The target is proteasome assembly chaperone 3 from Candidatus Bathyarchaeota.

Target sequence: MAFPKTTSKFIRENGKTFTVYLVEFENAIFSFFFEGESRKIGTMAVATPRTSTSPSSSSLMLGYKNANITRLLSEYLASKFQKIAVSSVFIYLEDDIHTNQILLKLAKSIEIPLT

Starting nanobody: QWQLVESGGGLVQAGGSLRLSCTASGFPVSEVLIGWYRQTAGNEREWVALIIGSGITLYADSVKGRFTISRDNAKNTVYLQMNSLKPEDTAVYYCTADDLRSSSILPDYWGQGTPVTVSS

Modelled complex:
């Protein structure tokens, strides 16, 4: 495989666009969640997938804003892909539950395998 | 087969409390994204609370501070402790689980629902 596979998905809600960009490596995935048109790195977390012998876990790498959703998305995607997952979440509001629901829907919309 | 069975619903006065239970079979609750949705009369089902992995939780704004989701992995059961109940909380409550490999935006598995009525 010469280049990592990538995918993107978006959801439009209340006049705003929320986007996820995902890059899949052989042993890890990187996902980037954006609000609007800005393409900035936000709070970042790394997660390990659930296996038959160990539960999923996660840690913050950078930042603290929206830490809970960032860790949740990382654990979700790690288990979904069965790979180490790193997620970046750039969202203007802190701990906005409506936005967190959109981000989770966005992560769930990613189809496996990537083509 | 994956199954989810809710219990604990009923009639309660405003200000009261109820504890909903959801017992899963066919999969460990610790291995999925699991939680609760509810449906009020005439409305779409809405997200209430979720729990995943290391115990990270998310709540809807309307229930934050009043409801607590928890998980007992040994009993393969998820709970929703509902305190300070309001008439607006009257709904059918559904336990839900997501198959992490599915691309569906909605939960993949739903329980039968347990009705909760909060009287004023």
């Amino acid at each position: 495989m010469a280049f990592p596979k990538t995918t993107s998905k978006f959801i439009r809600e209340n006049g705003k666009t929320f986007t996820v960009y995902l890059v899949e490596f052989e042993n890890a995935i990187f996902s980037f969640f954006f609000e609007g048109e800005s393409r900035k790195i936000g709070t970042m977390a790394v997660a390990t997938p659930r296996t038959s012998t160990s539960p999923s876990s996660s840690s913050l790498m950078l930042g603290y804003k929206n830490a809970n959703i960032t860790r949740l998305l990382s654990e979700y995607l790690a288990s979904k892909f069965q790979k180490i997952a790193v997620s970046s979440v750039f969202i203007y509001l802190e701990d906005d539950i409506h936005t967190n629901q959109i981000l989770l829907k966005l992560a769930k919309s990613i189809e496996i395998p990537l083509t | 087969q994956w199954q989810l069975v809710e219990s604990g619903g009923g009639l309660v006065q405003a200000g009261g409390s109820l504890r909903l239970s959801c017992t899963a079979s066919g999969f460990p609750v610790s291995e999925v994204l699991i939680g609760w949705y509810r449906q009020t009369a005439g409305n779409e089902r809405e997200w209430v609370a979720l729990i995943i992995g290391s115990g990270i939780t998310l709540y809807a704004d309307s229930v934050k501070g009043r409801f607590t989701i928890s998980r007992d992995n040994a009993k393969n059961t998820v709970y929703l402790q509902m305190n300070s109940l309001k008439p607006e909380d009257t709904a059918v409550y559904y336990c839900t689980a997501d198959d992490l490999r599915s691309s569906s935006i909605l939960p993949d598995y739903w329980g039968q629902g347990t009705p909760v009525t909060v009287s004023s």

Every structure and every effect on binding described here is computed, not measured.

The first mutant, I56S (numbering runs sequentially along each chain), ranks worse than the starting design, which serves as the parent. Ile56 in CDR2 lies against the target's helical residues Asn68, Arg71 and Leu72. With serine the nanobody cannot be placed reliably, perhaps because a short polar side chain leaves that patch uncovered.

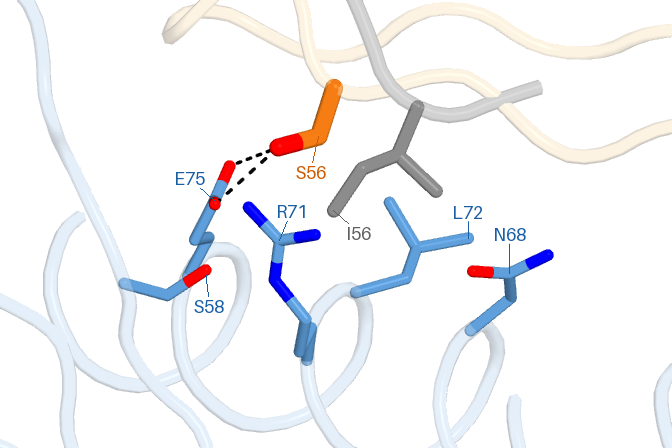
I56S beside target Asn68, Arg71 and Leu72, with the old side chain gray, the new one orange and target residues blue. The close-ups each come from a single predicted structure, whose polar contacts are dashed; the discussion ignores those that don't recur across predictions.

For L33Y+S103D the predicted effect is negative. Leu33 in CDR1 meets the target's Tyr76 and Leu104, while Ser103 in CDR3 only grazes the surface. The mutant has no dependable binding mode. Tyrosine may be too large for that hydrophobic contact, but the two changes cannot be separated.

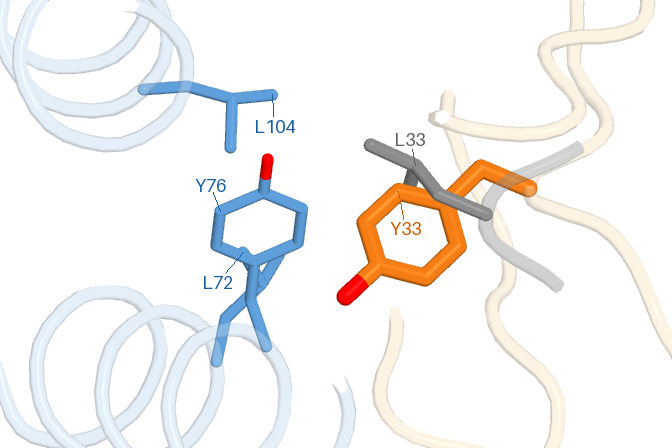
L33Y with target Leu72, Tyr76 and Leu104.

S54K+R101N is expected to hurt. Ser54 in CDR2 makes backbone and side-chain hydrogen bonds to the target's Glu75, whereas Arg101 in CDR3 has no stable partner. Lysine could in principle pair with the glutamate, yet the modelled complex becomes uncertain. Loss of the compact hydroxyl is a plausible cause, though R101N may contribute.

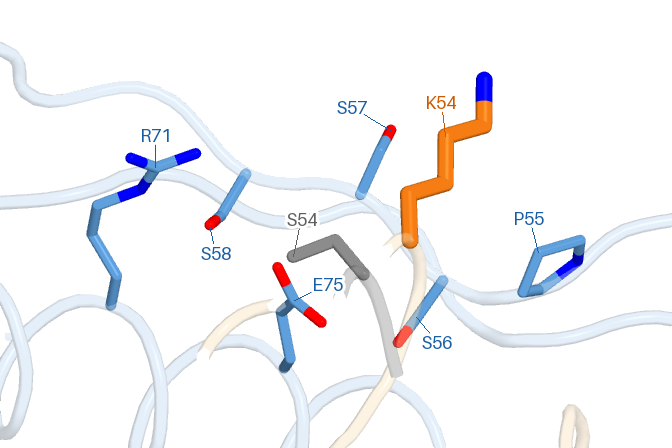
S54K near target Ser56, Arg71 and Glu75.

S102A ranks worse. Ser102 in CDR3 forms a backbone hydrogen bond to the target's Lys80, which alanine should also manage, so the contacts do not explain why this mutant finds no clear placement.

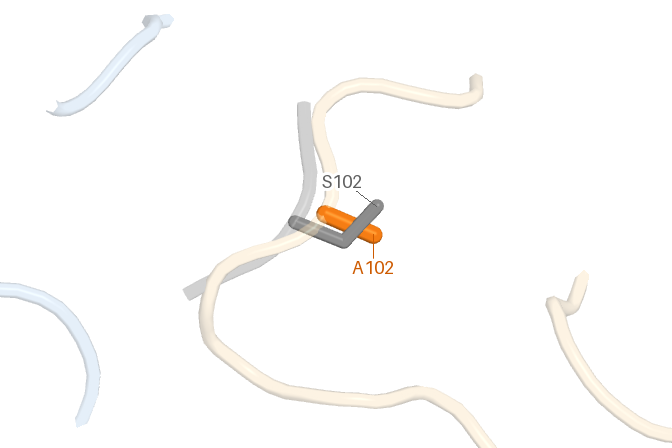
S102A, with no target residue near enough to draw.

S103T leaves the ranking about where it was. Threonine's extra methyl turns a glancing CDR3 contact into packing against the target's Glu111, apparently too little to matter, and the parent keeps its serine.

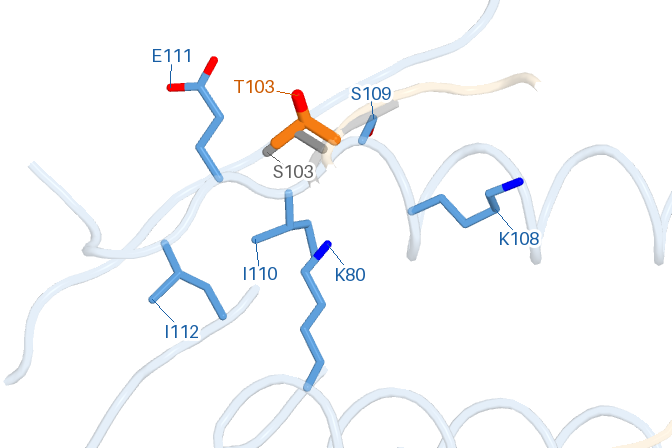
S103T with target Lys80 and the stretch from Lys108 to Ile112.

The predicted effect of Y59H is neutral. Either ring at this CDR2 position merely brushes the target's Ile97, leaving little to gain or lose.

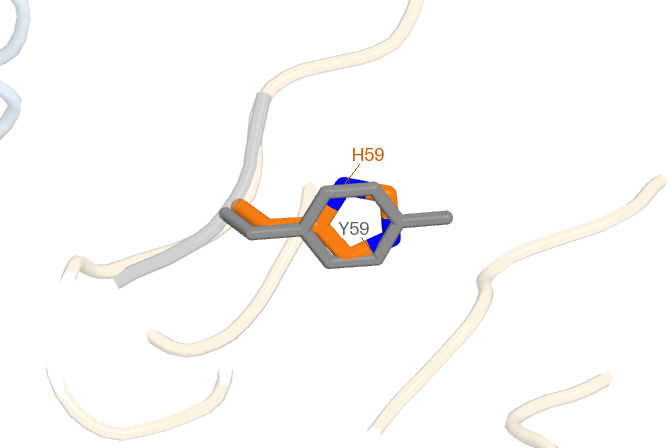
Y59H, with no target residue within drawing range.

D98T ranks below the parent. Asp98 in CDR3 forms a salt bridge with the target's Lys108. Threonine cannot supply the negative charge, which probably explains why no convincing complex emerges.

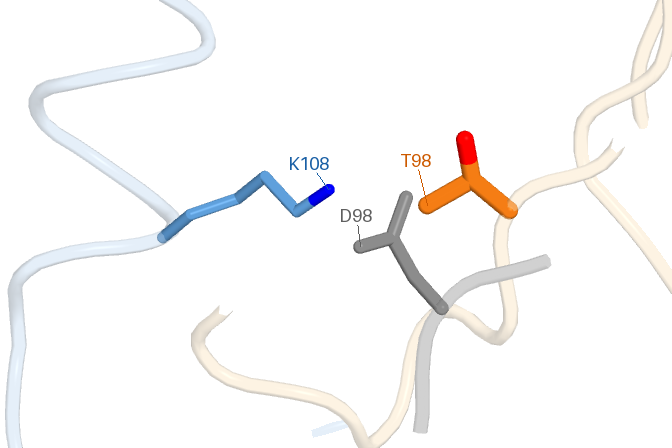
D98T and target Lys108.

G53L is expected to hurt binding. Gly53 in CDR2 sits at the edge of contact with the target's Ser56 and Glu75, and with leucine the nanobody's position is poorly defined. The added bulk may crowd the target or distort the loop that presents the binder's Ser54.

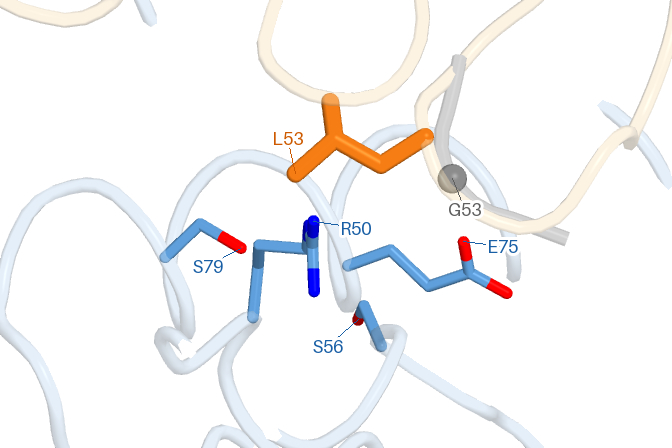
G53L among target Arg50, Ser56, Glu75 and Ser79.

L58M ranks far better and becomes the parent. Leu58 in CDR2 rests on the target's Ile69 and Leu72; methionine keeps Leu72 and trades Ile69 for Ile97 and Asn100. Its longer, unbranched chain seems suited to spanning these two helical stretches. Elsewhere, binder Ile56 gains target Glu75 and binder Arg101 gains target Ile112, while binder Ile52 leaves target Leu72. The binder's Asp61 also no longer sits near the like-charged target Asp96, so some of the benefit may be indirect.

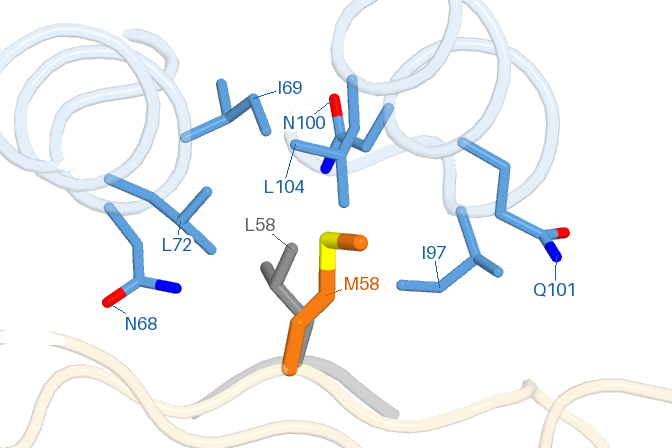
L58M with target Ile69, Leu72, Ile97 and Asn100.

On this parent, S104R has a large positive predicted effect and is carried forward. Serine and arginine at this CDR3 position both make only marginal contact with the target's Lys108, so the contacts do not account for the gain.

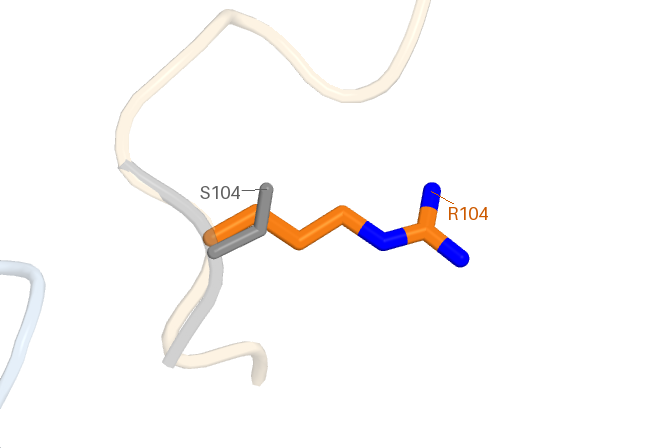
S104R, with no target residue close enough to show.

G53N+S54Y ranks far worse. Both small CDR2 residues beside the target's Glu75 grow, the serine hydroxyl that bonds to it is removed, and the complex can no longer be modelled with confidence. Neither change can be blamed alone, but the result fits the earlier hints that this turn has little spare room.

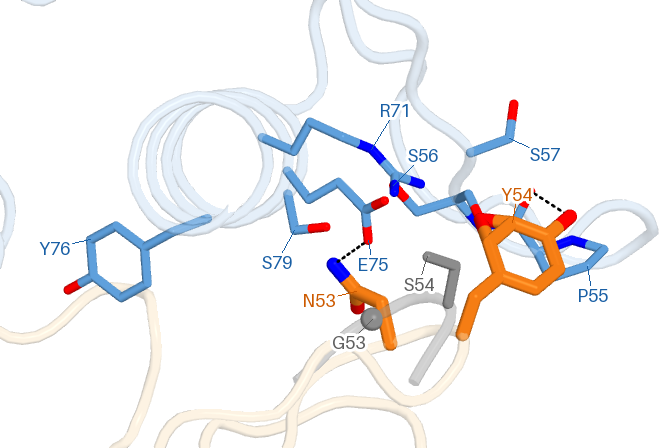
G53N+S54Y near target Ser56, Glu75 and Tyr76.

L100F is expected to make little difference and is not retained. Leu100 in CDR3 already lies against the target's Tyr76, Ser79 and Lys80. Phenylalanine covers the same residues and adds a backbone hydrogen bond to Lys80, so the site appears to accept either hydrophobic side chain.

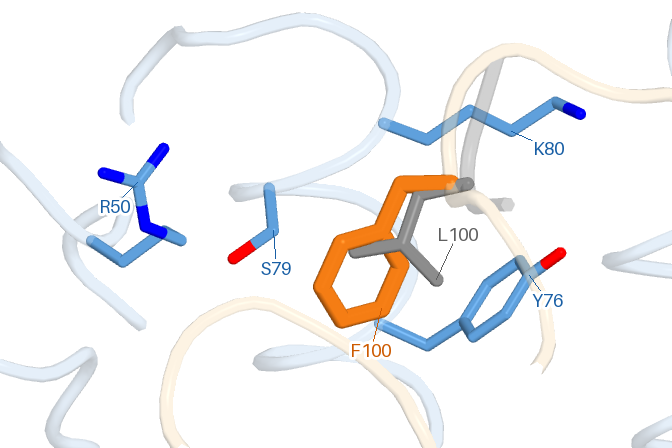
L100F with target Arg50, Tyr76, Ser79 and Lys80.

With S103Y the predicted effect is negative. In the current parent, Ser103 contacts the target's Ser109 and Glu111, and tyrosine finds no new partner. Binder Ser30 gains packing against target Arg50, but binder Leu100 loses target Lys80, suggesting that the ring displaces CDR3.

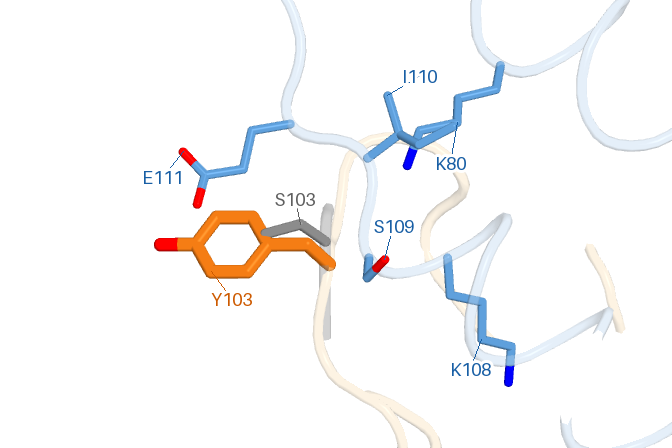
S103Y beside target Lys80, Ser109 and Glu111.

P28T+L100F ranks level with the parent, which stays. Position 28 in CDR1 has no lasting contact as either residue, while Phe100 adds the target's Arg50 to its neighbours and again bonds to Lys80. New backbone hydrogen bonds join binder Glu31 to target Arg50 and binder Ser54 to target Ser56, without a net benefit.

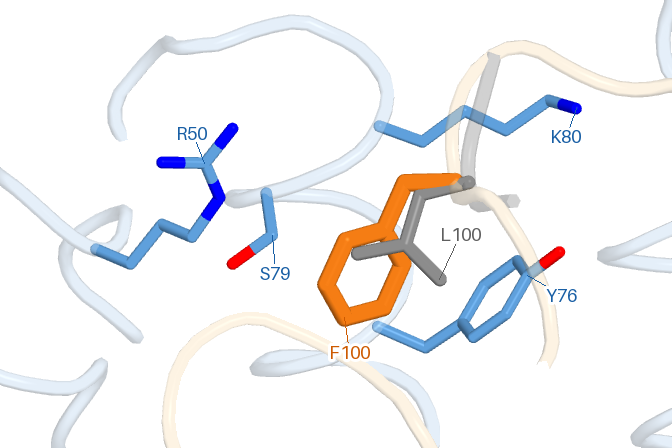
The L100F change of P28T+L100F, with target Arg50, Tyr76, Ser79 and Lys80.

E31L+L100F is expected to help, and both changes enter the parent. Glu31 in CDR1 has a salt bridge to the target's Arg50. Leucine gives that up, but makes a backbone hydrogen bond to Arg50 and lies along the target loop at Arg50, Ser52, Ser54 and Pro55. The binder's Phe100 and Asp99 also engage Arg50, and binder Ser54 pairs with the backbone of target Ser56. In exchange, binder Leu33 and Ile105 lose target Leu104 and Ser109, respectively. Broader packing on the loop may be worth more than the charge pair. Since L100F alone is neutral, the gain points to Leu31, by itself or together with the ring.

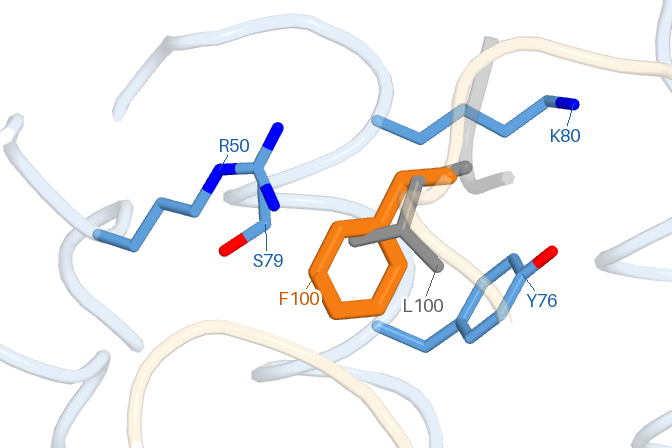
The L100F change of E31L+L100F, with target Arg50, Tyr76, Ser79 and Lys80.

I56R has essentially no predicted effect, so isoleucine stays. Ile56 covers the target's Arg71, Leu72 and Glu75. Arginine preserves much of that packing and adds a hydrogen bond to target Asn68 and a salt bridge to Glu75. However, it brings its charge close to Arg71, and binder Ser54 loses its backbone bonds to target Ser56 and Glu75. The gains and losses plausibly cancel.

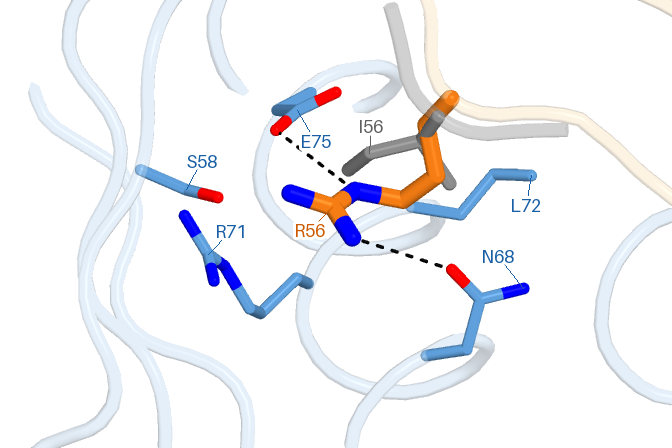
I56R with target Asn68, Arg71, Leu72 and Glu75.

I105E ranks about the same as the parent and is not kept. Ile105 in CDR3 leans on the target's Lys105 and makes a backbone hydrogen bond to Lys108. Glutamate retains the packing and swaps that bond for a salt bridge with Lys105, seemingly an even trade.

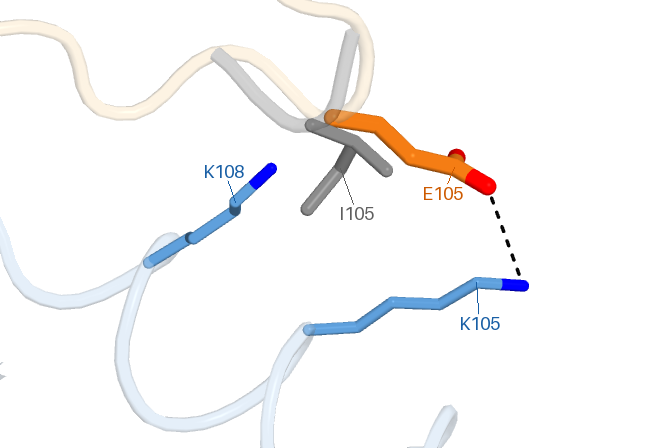
I105E with target Lys105 and Lys108.

The best design of the series is E31L+L58M+L100F+S104R, which ranks far better than the start and has a confidently predicted interface.

Its sequence: QWQLVESGGGLVQAGGSLRLSCTASGFPVSLVLIGWYRQTAGNEREWVALIIGSGITMYADSVKGRFTISRDNAKNTVYLQMNSLKPEDTAVYYCTADDFRSSRILPDYWGQGTPVTVSS

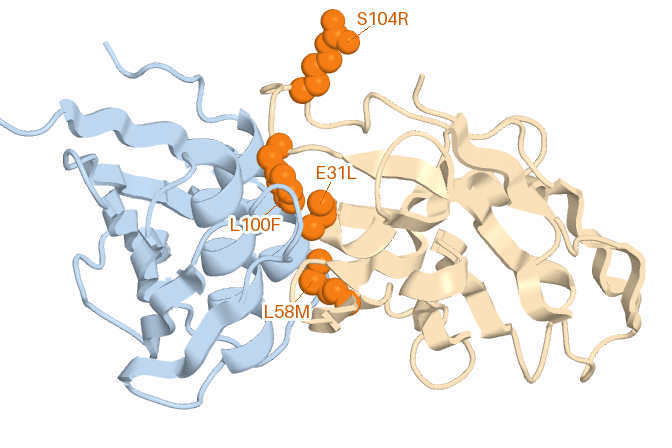
The whole final complex, with the target pale blue, the binder pale orange and the side chains that differ from the start as orange spheres.

The predictions favor a binder that lays hydrophobic side chains across this target's helices: methionine at 58 between target Leu72 and Ile97, and Leu33, Ile52 and leucine or phenylalanine at 100 around target Tyr76. Framework Trp47 extends that surface to target Ile97 and Gln101. Position 56 needs enough side chain to cover target Arg71 and Leu72, which isoleucine or arginine supplies. At the target's Arg50 loop, Leu31 together with Phe100 is preferred to a glutamate salt bridge.

Among the binder's polar residues, they favor Ser54 against target Glu75, with glycine beside it at 53, and Asp98 against target Lys108. Ser102 and Arg104 are also preferred, for reasons the contacts leave open. The things to avoid are bulk in the 53–54 turn, a large ring at 103, shrinking 56 to serine and removing the charge at 98. New salt bridges from 56 or 105 are tolerated but bring no predicted gain in binding.